# Mutating an antibody Fv against a HicB-like antitoxin domain protein

The starting design is an antibody Fv that sits across a helix and a neighbouring strand of its target, a HicB-like antitoxin domain-containing protein from Planctomycetota.

Target sequence: MQTFTVTIAKGEKFYIAQCKEHSNCFTQGKTIEEAIHNIKEVIELILEIKKPKIKVVLKEALVNAL

Starting design: VH: EVQLVQSGAEVKKPGESLKISCKGSGYTDPNAFDGWVRQMPGKGLEWMGIILIVTSMTRYSPSFQGQVTISADKSITTAYLQWSSLKASDTAMYYCARKPGFYSTLEFPLWGQGTLVTVSS VL: DIVMTQTPLSSPVTLGQPASISCRSSQSLLDDDGNNYLSWLQQRPGQPPRLLIYEASNRASGVPDRFSGSGAGTDFTLKISRVEAEDVGVYYCMQLYQAPWTFGGGTKVEIK

A model of the two together, with the target as the first chain:
């Protein structure tokens, strides 16, 4: 099963989840959890990969703010 | 309450272009997926494709790939279905359906009222 | 493509009597978590489709409890316990298990 690398960054109002393997595969969420759920849904429905495995990488700025 | 409102009926000639819309009103989620469904006169339903509104990332059903363009404007939570050159065989009712994001089960609970497209010489 | 086969094509029913609609898929719609990716839609004359049942057996919001769904894997059933005049229309099953997503051919319910 393919593992996708998902980077999470904090935007102005939302967390942004970006799939590194596909530049147009991104979404947003009000929380980090929501952003992760949403990107899994995008991978599943648009890329047609059921139950995708993801590796979450927090952007440096977000890590420093936590 | 969330409603999907589609643009009005269209009467067109072969070869003309067309862009129809599906706008969410009330609270809408830009992380939603919009899907387009065709119903030819007297026939059943066919999925045409889906789009993630927030990014415009799309997936087409194979029989519609290259035949139509699905697009979105996230700022007004609106999806579009577009033909560059209509054919008489495009005469049909077109529905949009919308799946909310986050924690939802896989289902399309919201349906637009439909847009009748008539293409005749 | 997953082929969805509905029977009957037409179901004339006496008002107040039950109706039963069958849907069979060409392959299993059951995922590893036990969810069946099968929905039922209602289309009343001149109206858009309406979600009735999702994941084989769950009623959508606002759907009366005279509608029930059952089945798993490849065989699914929609039942209307007591058909009312407003239930006239065409009913479709739809699979969301594998792209391209596909519908059954529809079953027309009418009052005889």
């Amino acid at each position: 099963m393919q593992t996708f690398t998902v980077t999470i960054a904090k935007g102005e109002k939302f967390y942004i989840a970006q799939c590194k393997e596909h530049s147009n595969c991104f979404t947003q969420g009000k929380t980090i959890e929501e952003a992760i759920h949403n990107i899994k849904e995008v991978i599943e429905l648009i890329l047609e990969i059921k139950k995708p495995k993801i590796k979450v990488v927090l952007k440096e700025a977000l890590v420093n703010a936590l | 309450e969330v409603q999907l409102v589609q643009s009005g009926a269209e009467v067109k000639k072969p070869g003309e272009s067309l862009k129809i819309s599906c706008k969410g009103s009330g609270y809408t989620d830009p992380n939603a997926f919009d899907g387009w469904v065709r119903q030819m006169p007297g026939k059943g339903l066919e999925w045409m494709g889906i789009i993630l509104i927030v990014t415009s990332m799309t997936r087409y059903s194979p029989s519609f790939q290259g035949q139509v363009t699905i697009s979105a404007d996230k700022s007004i939570t609106t999806a579009y279905l577009q033909w560059s050159s209509l054919k008489a065989s495009d005469t049909a009712m077109y529905y949009c359906a919308r799946k909310p994001g986050f924690y939802s089960t896989l289902e399309f609970p919201l349906w637009g009222q439909g847009t009748l497209v008539t293409v005749s010489s | 493509d997953i082929v969805m086969t509905q029977t009957p094509l037409s179901s004339p029913v006496t008002l107040g009597q039950p109706a039963s609609i069958s849907c069979r898929s060409s392959q299993s719609l059951l995922d590893d978590d036990g969810n069946n990716y099968l929905s039922w839609l209602q289309q009343r004359p001149g109206q858009p489709p309406r979600l009735l049942i999702y994941e084989a057996s769950n009623r959508a919001s606002g759907v009366p409890d005279r509608f029930s769904g059952s089945g798993a894997g490849t065989d699914f059933t929609l039942k209307i316990s007591r058909v009312e005049a407003e239930d006239v229309g065409v009913y479709y099953c739809m699979q969301l298990y594998q792209a391209p997503w596909t519908f059954g051919g529809g079953t027309k319910v009418e009052i005889k």

All structures and binding outcomes here are computed, not measured. Binder residues are marked HC (heavy chain) or LC (light chain), and numbering is sequential along each chain.

HC F33, I50, L52 and L106, with LC W101, cover a hydrophobic helix face formed by target V42, L45 and I46. HC N31 and T55 meet the strand at target F26 to Q28. Around this core, HC K99 forms a salt bridge with target E41, and LC D33 with target K51. Each variant is made from, and compared with, the best design so far, called the incumbent.

## HC R59H and Y103N

Together, HC R59H and Y103N give a far poorer predicted binder. In the incumbent, HC R59 lies against target I46 and E48 and hydrogen-bonds to the backbone of target L45, while the HC Y103 backbone bonds to target H37. Histidine may lack arginine's reach, but the variant has no reliable pose, and neither mutation can be singled out.

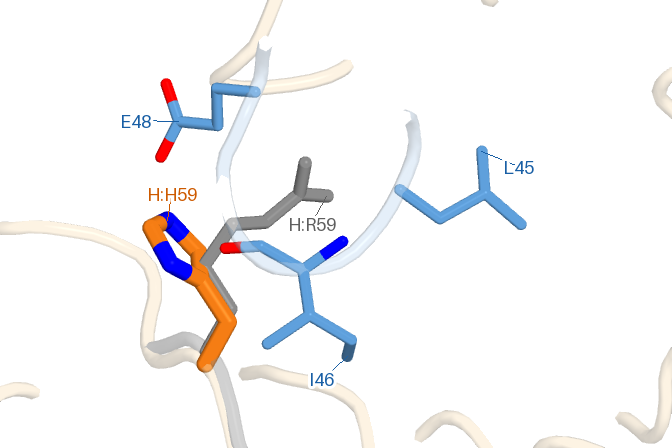
HC R59H overlaid on the incumbent's pose, with the old side chain gray, the new one orange, and target L45, I46 and E48 blue. The close-ups each come from a single predicted structure, whose polar contacts are dashed; only those that persist from model to model count as bonds in the text.

## HC Y103K

HC Y103K alone is predicted to be strongly deleterious. The tyrosine, in CDR-H3, bonds to target H37 through its backbone, which lysine could also do. That contact does not explain the loss, and the new complex is too uncertain to interpret.

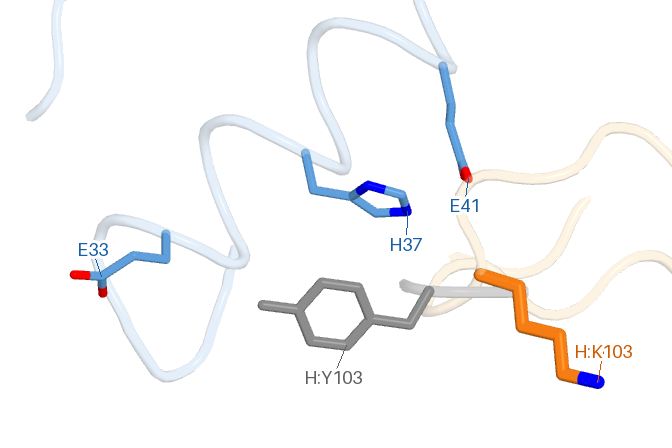
HC Y103K beside target E33, H37 and E41.

## HC F102Y and Y103R

The pair HC F102Y and Y103R is predicted to be neutral, so the incumbent stays. HC F102 rests on target E34 and H37, and its backbone bonds to target N38. The new tyrosine only grazes target E34 and N38, as the arginine does target H37 and E41. The original contacts thus seem dispensable, and positive charge alone is unlikely to explain the lysine result.

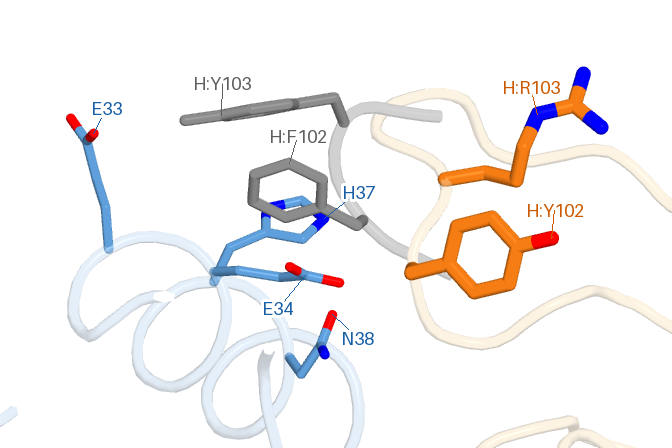
HC F102Y and Y103R with target E33, E34, H37 and N38.

## HC I50F and M57L

With HC I50F and M57L, the Fv is a much poorer predicted binder. Both original CDR-H2 residues serve the hydrophobic core: HC I50 touches target L45 and I46, and HC M57 spans target N24, C25, I46 and L47. A ring may crowd the first site, or branched leucine may fit the second less well than flexible methionine. No dependable pose is available to distinguish these possibilities.

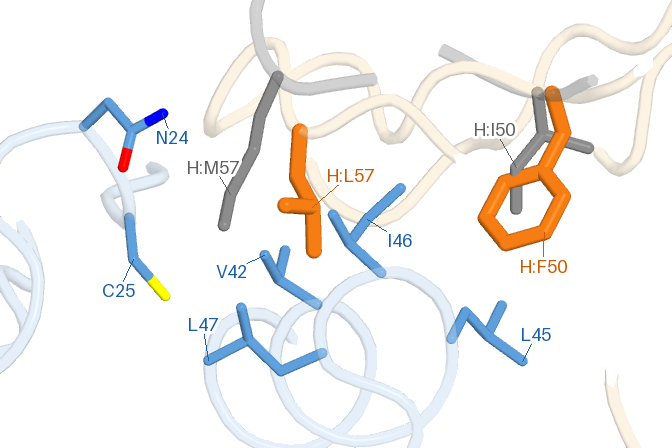
HC I50F and M57L superimposed on the incumbent's pose, near target N24, C25, V42, L45, I46 and L47.

## LC D32G

LC D32G is predicted to be highly deleterious. This CDR-L1 aspartate makes no lasting target contact, and the variant cannot be placed with confidence, so contacts offer no explanation. Glycine may loosen the loop that presents LC D33 to target K51.

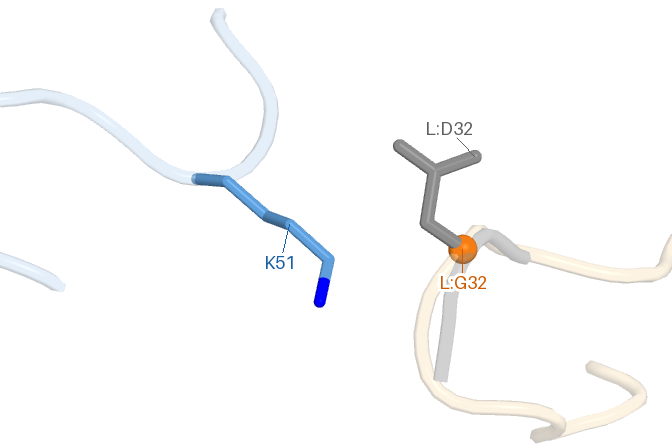
LC D32G laid onto the incumbent's pose, with target K51.

## LC D33W

A far poorer predicted binder results from LC D33W. Tryptophan cannot replace the aspartate's salt bridge to target K51, and it brings considerable bulk. Either could be responsible, since the variant's binding mode is unresolved.

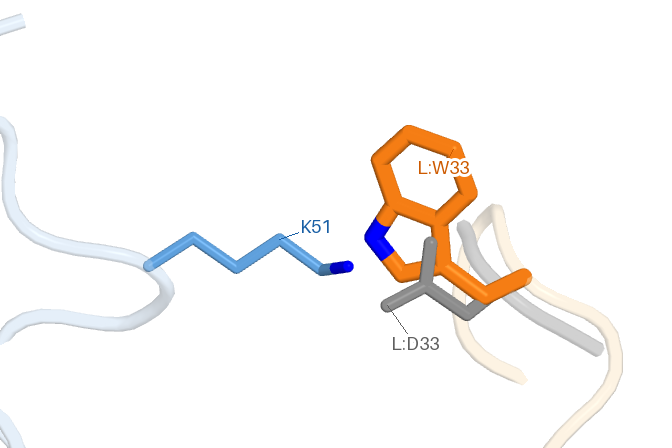
LC D33W overlaid on the incumbent's pose beside target K51.

## HC Y27R and F102R

Combining HC Y27R with F102R is predicted to be severely deleterious. HC Y27 has no persistent target contact, whereas HC F102 meets target E34, H37 and N38. The variant has no trustworthy pose. The cause could be an altered CDR-H1 shape, a poor fit for arginine in CDR-H3, or both.

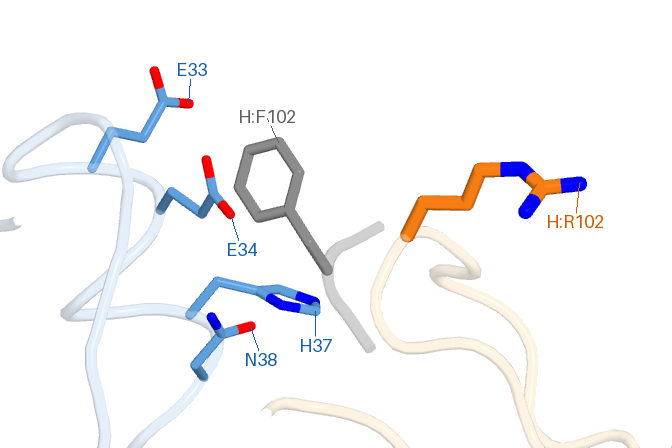
HC F102R superimposed on the incumbent's pose, with target E33, E34, H37 and N38.

## HC V54L

HC V54L makes a better predicted binder, which becomes the incumbent. Valine only skims target F26 and T27, while leucine, one carbon longer, settles against target T27 and Q28. The added reach to the strand apparently outweighs losses elsewhere: the HC N31 hydrogen bond to target T27 and the HC F102 contact with target E34. HC Y103 also trades its backbone bond to target H37 for packing.

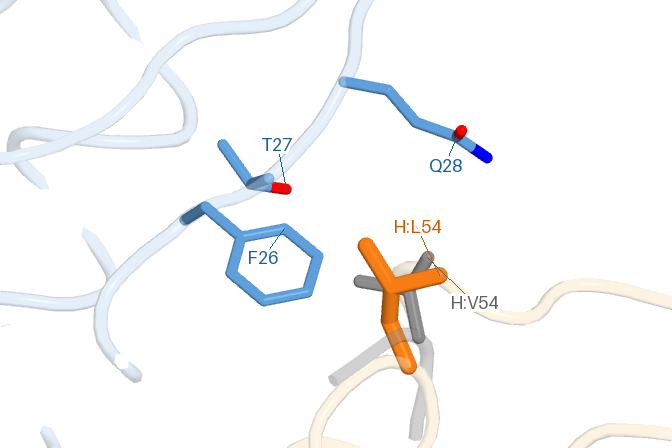
HC V54L next to target F26, T27 and Q28.

## HC L52Y

HC L52Y is predicted to be strongly beneficial and is carried forward. Leucine touches only target V42. Tyrosine keeps that contact, extends to target I46 and T27, and hydrogen-bonds to the threonine. It plausibly suits this junction because its ring can cover the nonpolar helix face while its hydroxyl offers a partner to the polar strand. Among other shifts, HC N31 regains its bond to target T27.

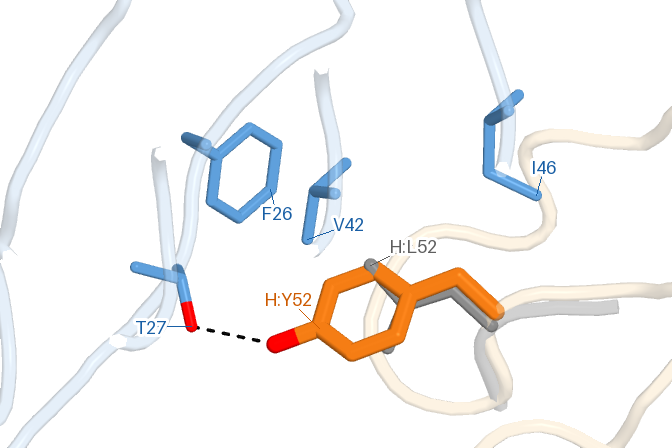
HC L52Y among target F26, T27, V42 and I46.

## LC Y97D

The LC Y97D variant is a poorer predicted binder. The CDR-L3 tyrosine lies along target K50 and bonds to it through the binder backbone, while aspartate substitutes a salt bridge. HC F102 also loses contact with target E34. Charged groups pay to shed water, so the ion pair may be worth less than a ring against lysine's long carbon chain.

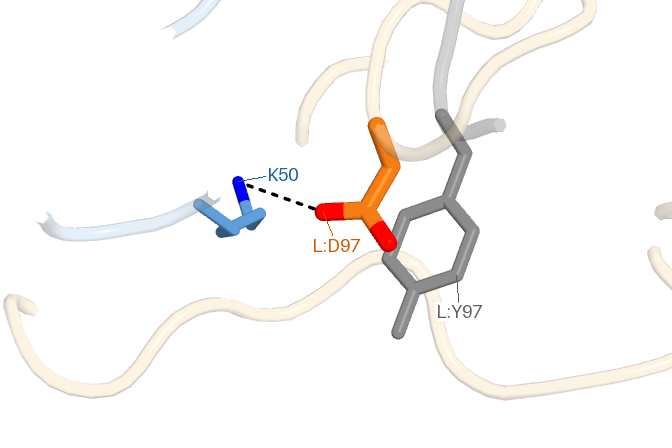
LC Y97D beside target K50.

## HC F102G and Y103R

HC F102G with Y103R is predicted to be beneficial, and this variant takes over as incumbent. HC position 102 gives up packing against target E34 for a backbone hydrogen bond to target E41. The arginine, like the tyrosine before it, merely brushes target H37 and E41. Elsewhere, HC K99 gains contact with target L45, and HC N31 loses its bonds to the strand.

Glycine's flexibility may let the backbone approach the helix. However, the earlier pair containing HC Y103R was built on a different incumbent, so neither mutation can take sole credit.

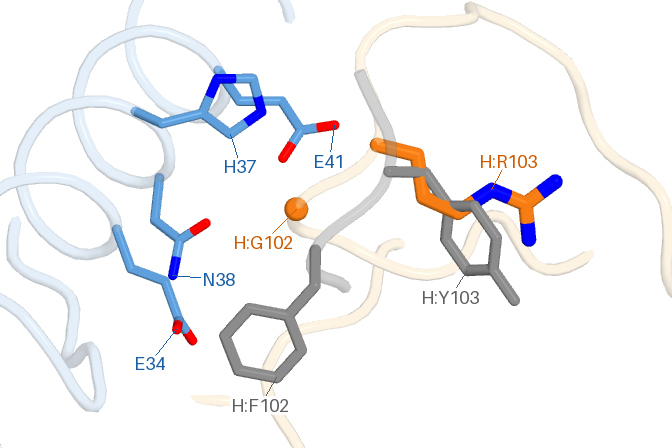
HC F102G and Y103R with target E34, H37, N38 and E41.

## HC F33I

HC F33I yields a much poorer predicted binder. The CDR-H1 phenylalanine spreads over target E41, V42, L45 and I46, of which isoleucine reaches only L45. The hydrogen bonds from HC Y52 and G102 also disappear, and new contacts by HC N31, M57 and K99 do not compensate. The broad ring seems both to cover the helix and to seat the surrounding loops.

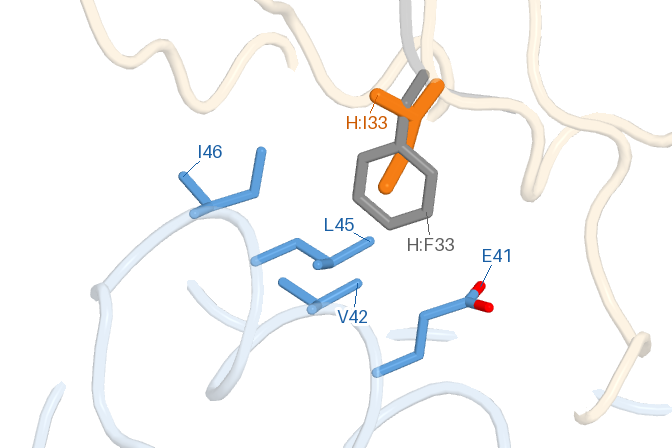
HC F33I facing target E41, V42, L45 and I46.

## HC R59V

The mutation HC R59V is predicted to be deleterious. In this incumbent, the arginine rests against target I46 and E48 and forms a salt bridge with the glutamate. Valine preserves the packing without the bridge, which suggests that charge matters here.

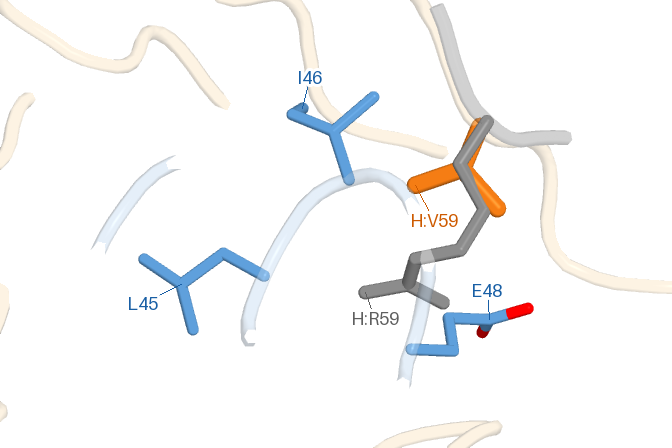
HC R59V near target L45, I46 and E48.

## HC F33M and L106R

The variant carrying HC F33M and L106R is a far poorer predicted binder. Methionine touches the same target residues as phenylalanine, and arginine keeps the contact with target L45 while adding a salt bridge to target E44. The HC G102 bond to target E41 is lost, but other contacts appear, so contacts alone explain little. Methionine may fill the space less snugly, or a charge may be costly beside the hydrophobic core.

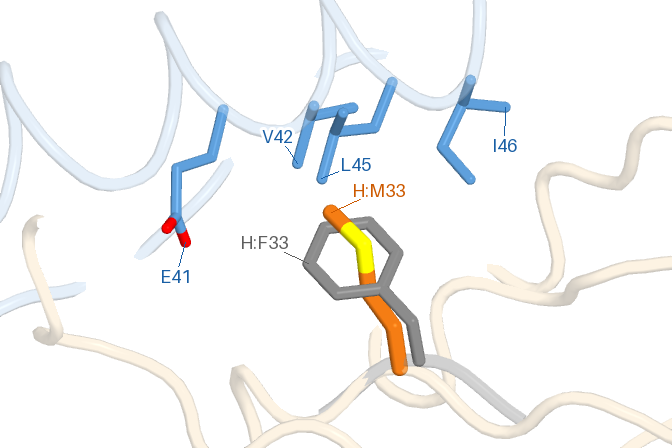
HC F33M with target E41, V42, L45 and I46.

## HC R59Y

HC R59Y produces a poorer predicted binder. Tyrosine retains the packing against target I46 and E48 but replaces the salt bridge with a hydrogen bond. A restored bond between HC N31 and target T27 does not make up the difference. As with valine, the likely shortfall is the missing positive charge.

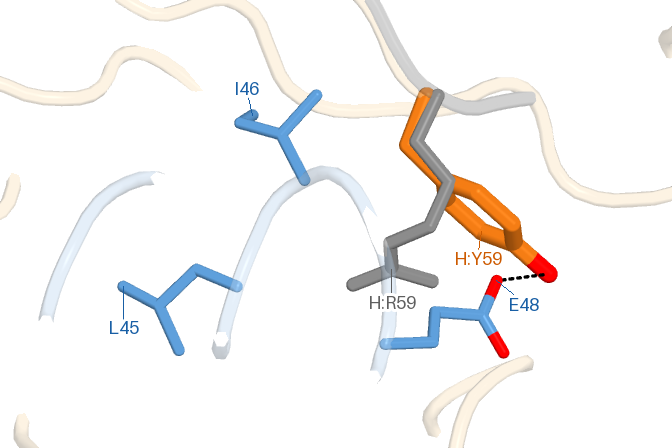
HC R59Y beside target L45, I46 and E48.

## The final design and what the target favors

The best design carries HC L52Y, V54L, F102G and Y103R. It is a far better predicted binder than the start, with a confidently modelled interface.

Final design: VH: EVQLVQSGAEVKKPGESLKISCKGSGYTDPNAFDGWVRQMPGKGLEWMGIIYILTSMTRYSPSFQGQVTISADKSITTAYLQWSSLKASDTAMYYCARKPGGRSTLEFPLWGQGTLVTVSS VL: DIVMTQTPLSSPVTLGQPASISCRSSQSLLDDDGNNYLSWLQQRPGQPPRLLIYEASNRASGVPDRFSGSGAGTDFTLKISRVEAEDVGVYYCMQLYQAPWTFGGGTKVEIK

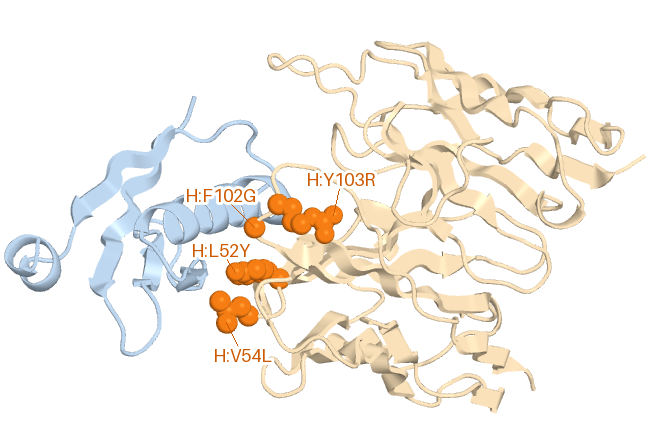
The final complex, with the target pale blue, the binder pale orange, and side chains that differ from the start as orange spheres.

The predictions favor broad hydrophobic cover for target V42, L45 and I46, centred on phenylalanine at HC 33 and supported by HC I50, M57 and L106 and LC W101. Toward the strand, they favor tyrosine at HC 52, which both packs and hydrogen-bonds, and the reach of leucine at HC 54. In CDR-H3, HC G102 and R103 are favored as a pair.

At the rim, the modelled interface matches charges: HC R59 with target E48, LC D33 with target K51, and HC K99 (never varied) with target E41. Target K50, however, is predicted to prefer tyrosine at LC 97 to an acid.

The predictions argue against shrinking HC F33 to isoleucine, removing the charge at HC 59 or LC 33, and placing lysine at HC 103. They also favor keeping LC D32, even though it has no steady contact with the target.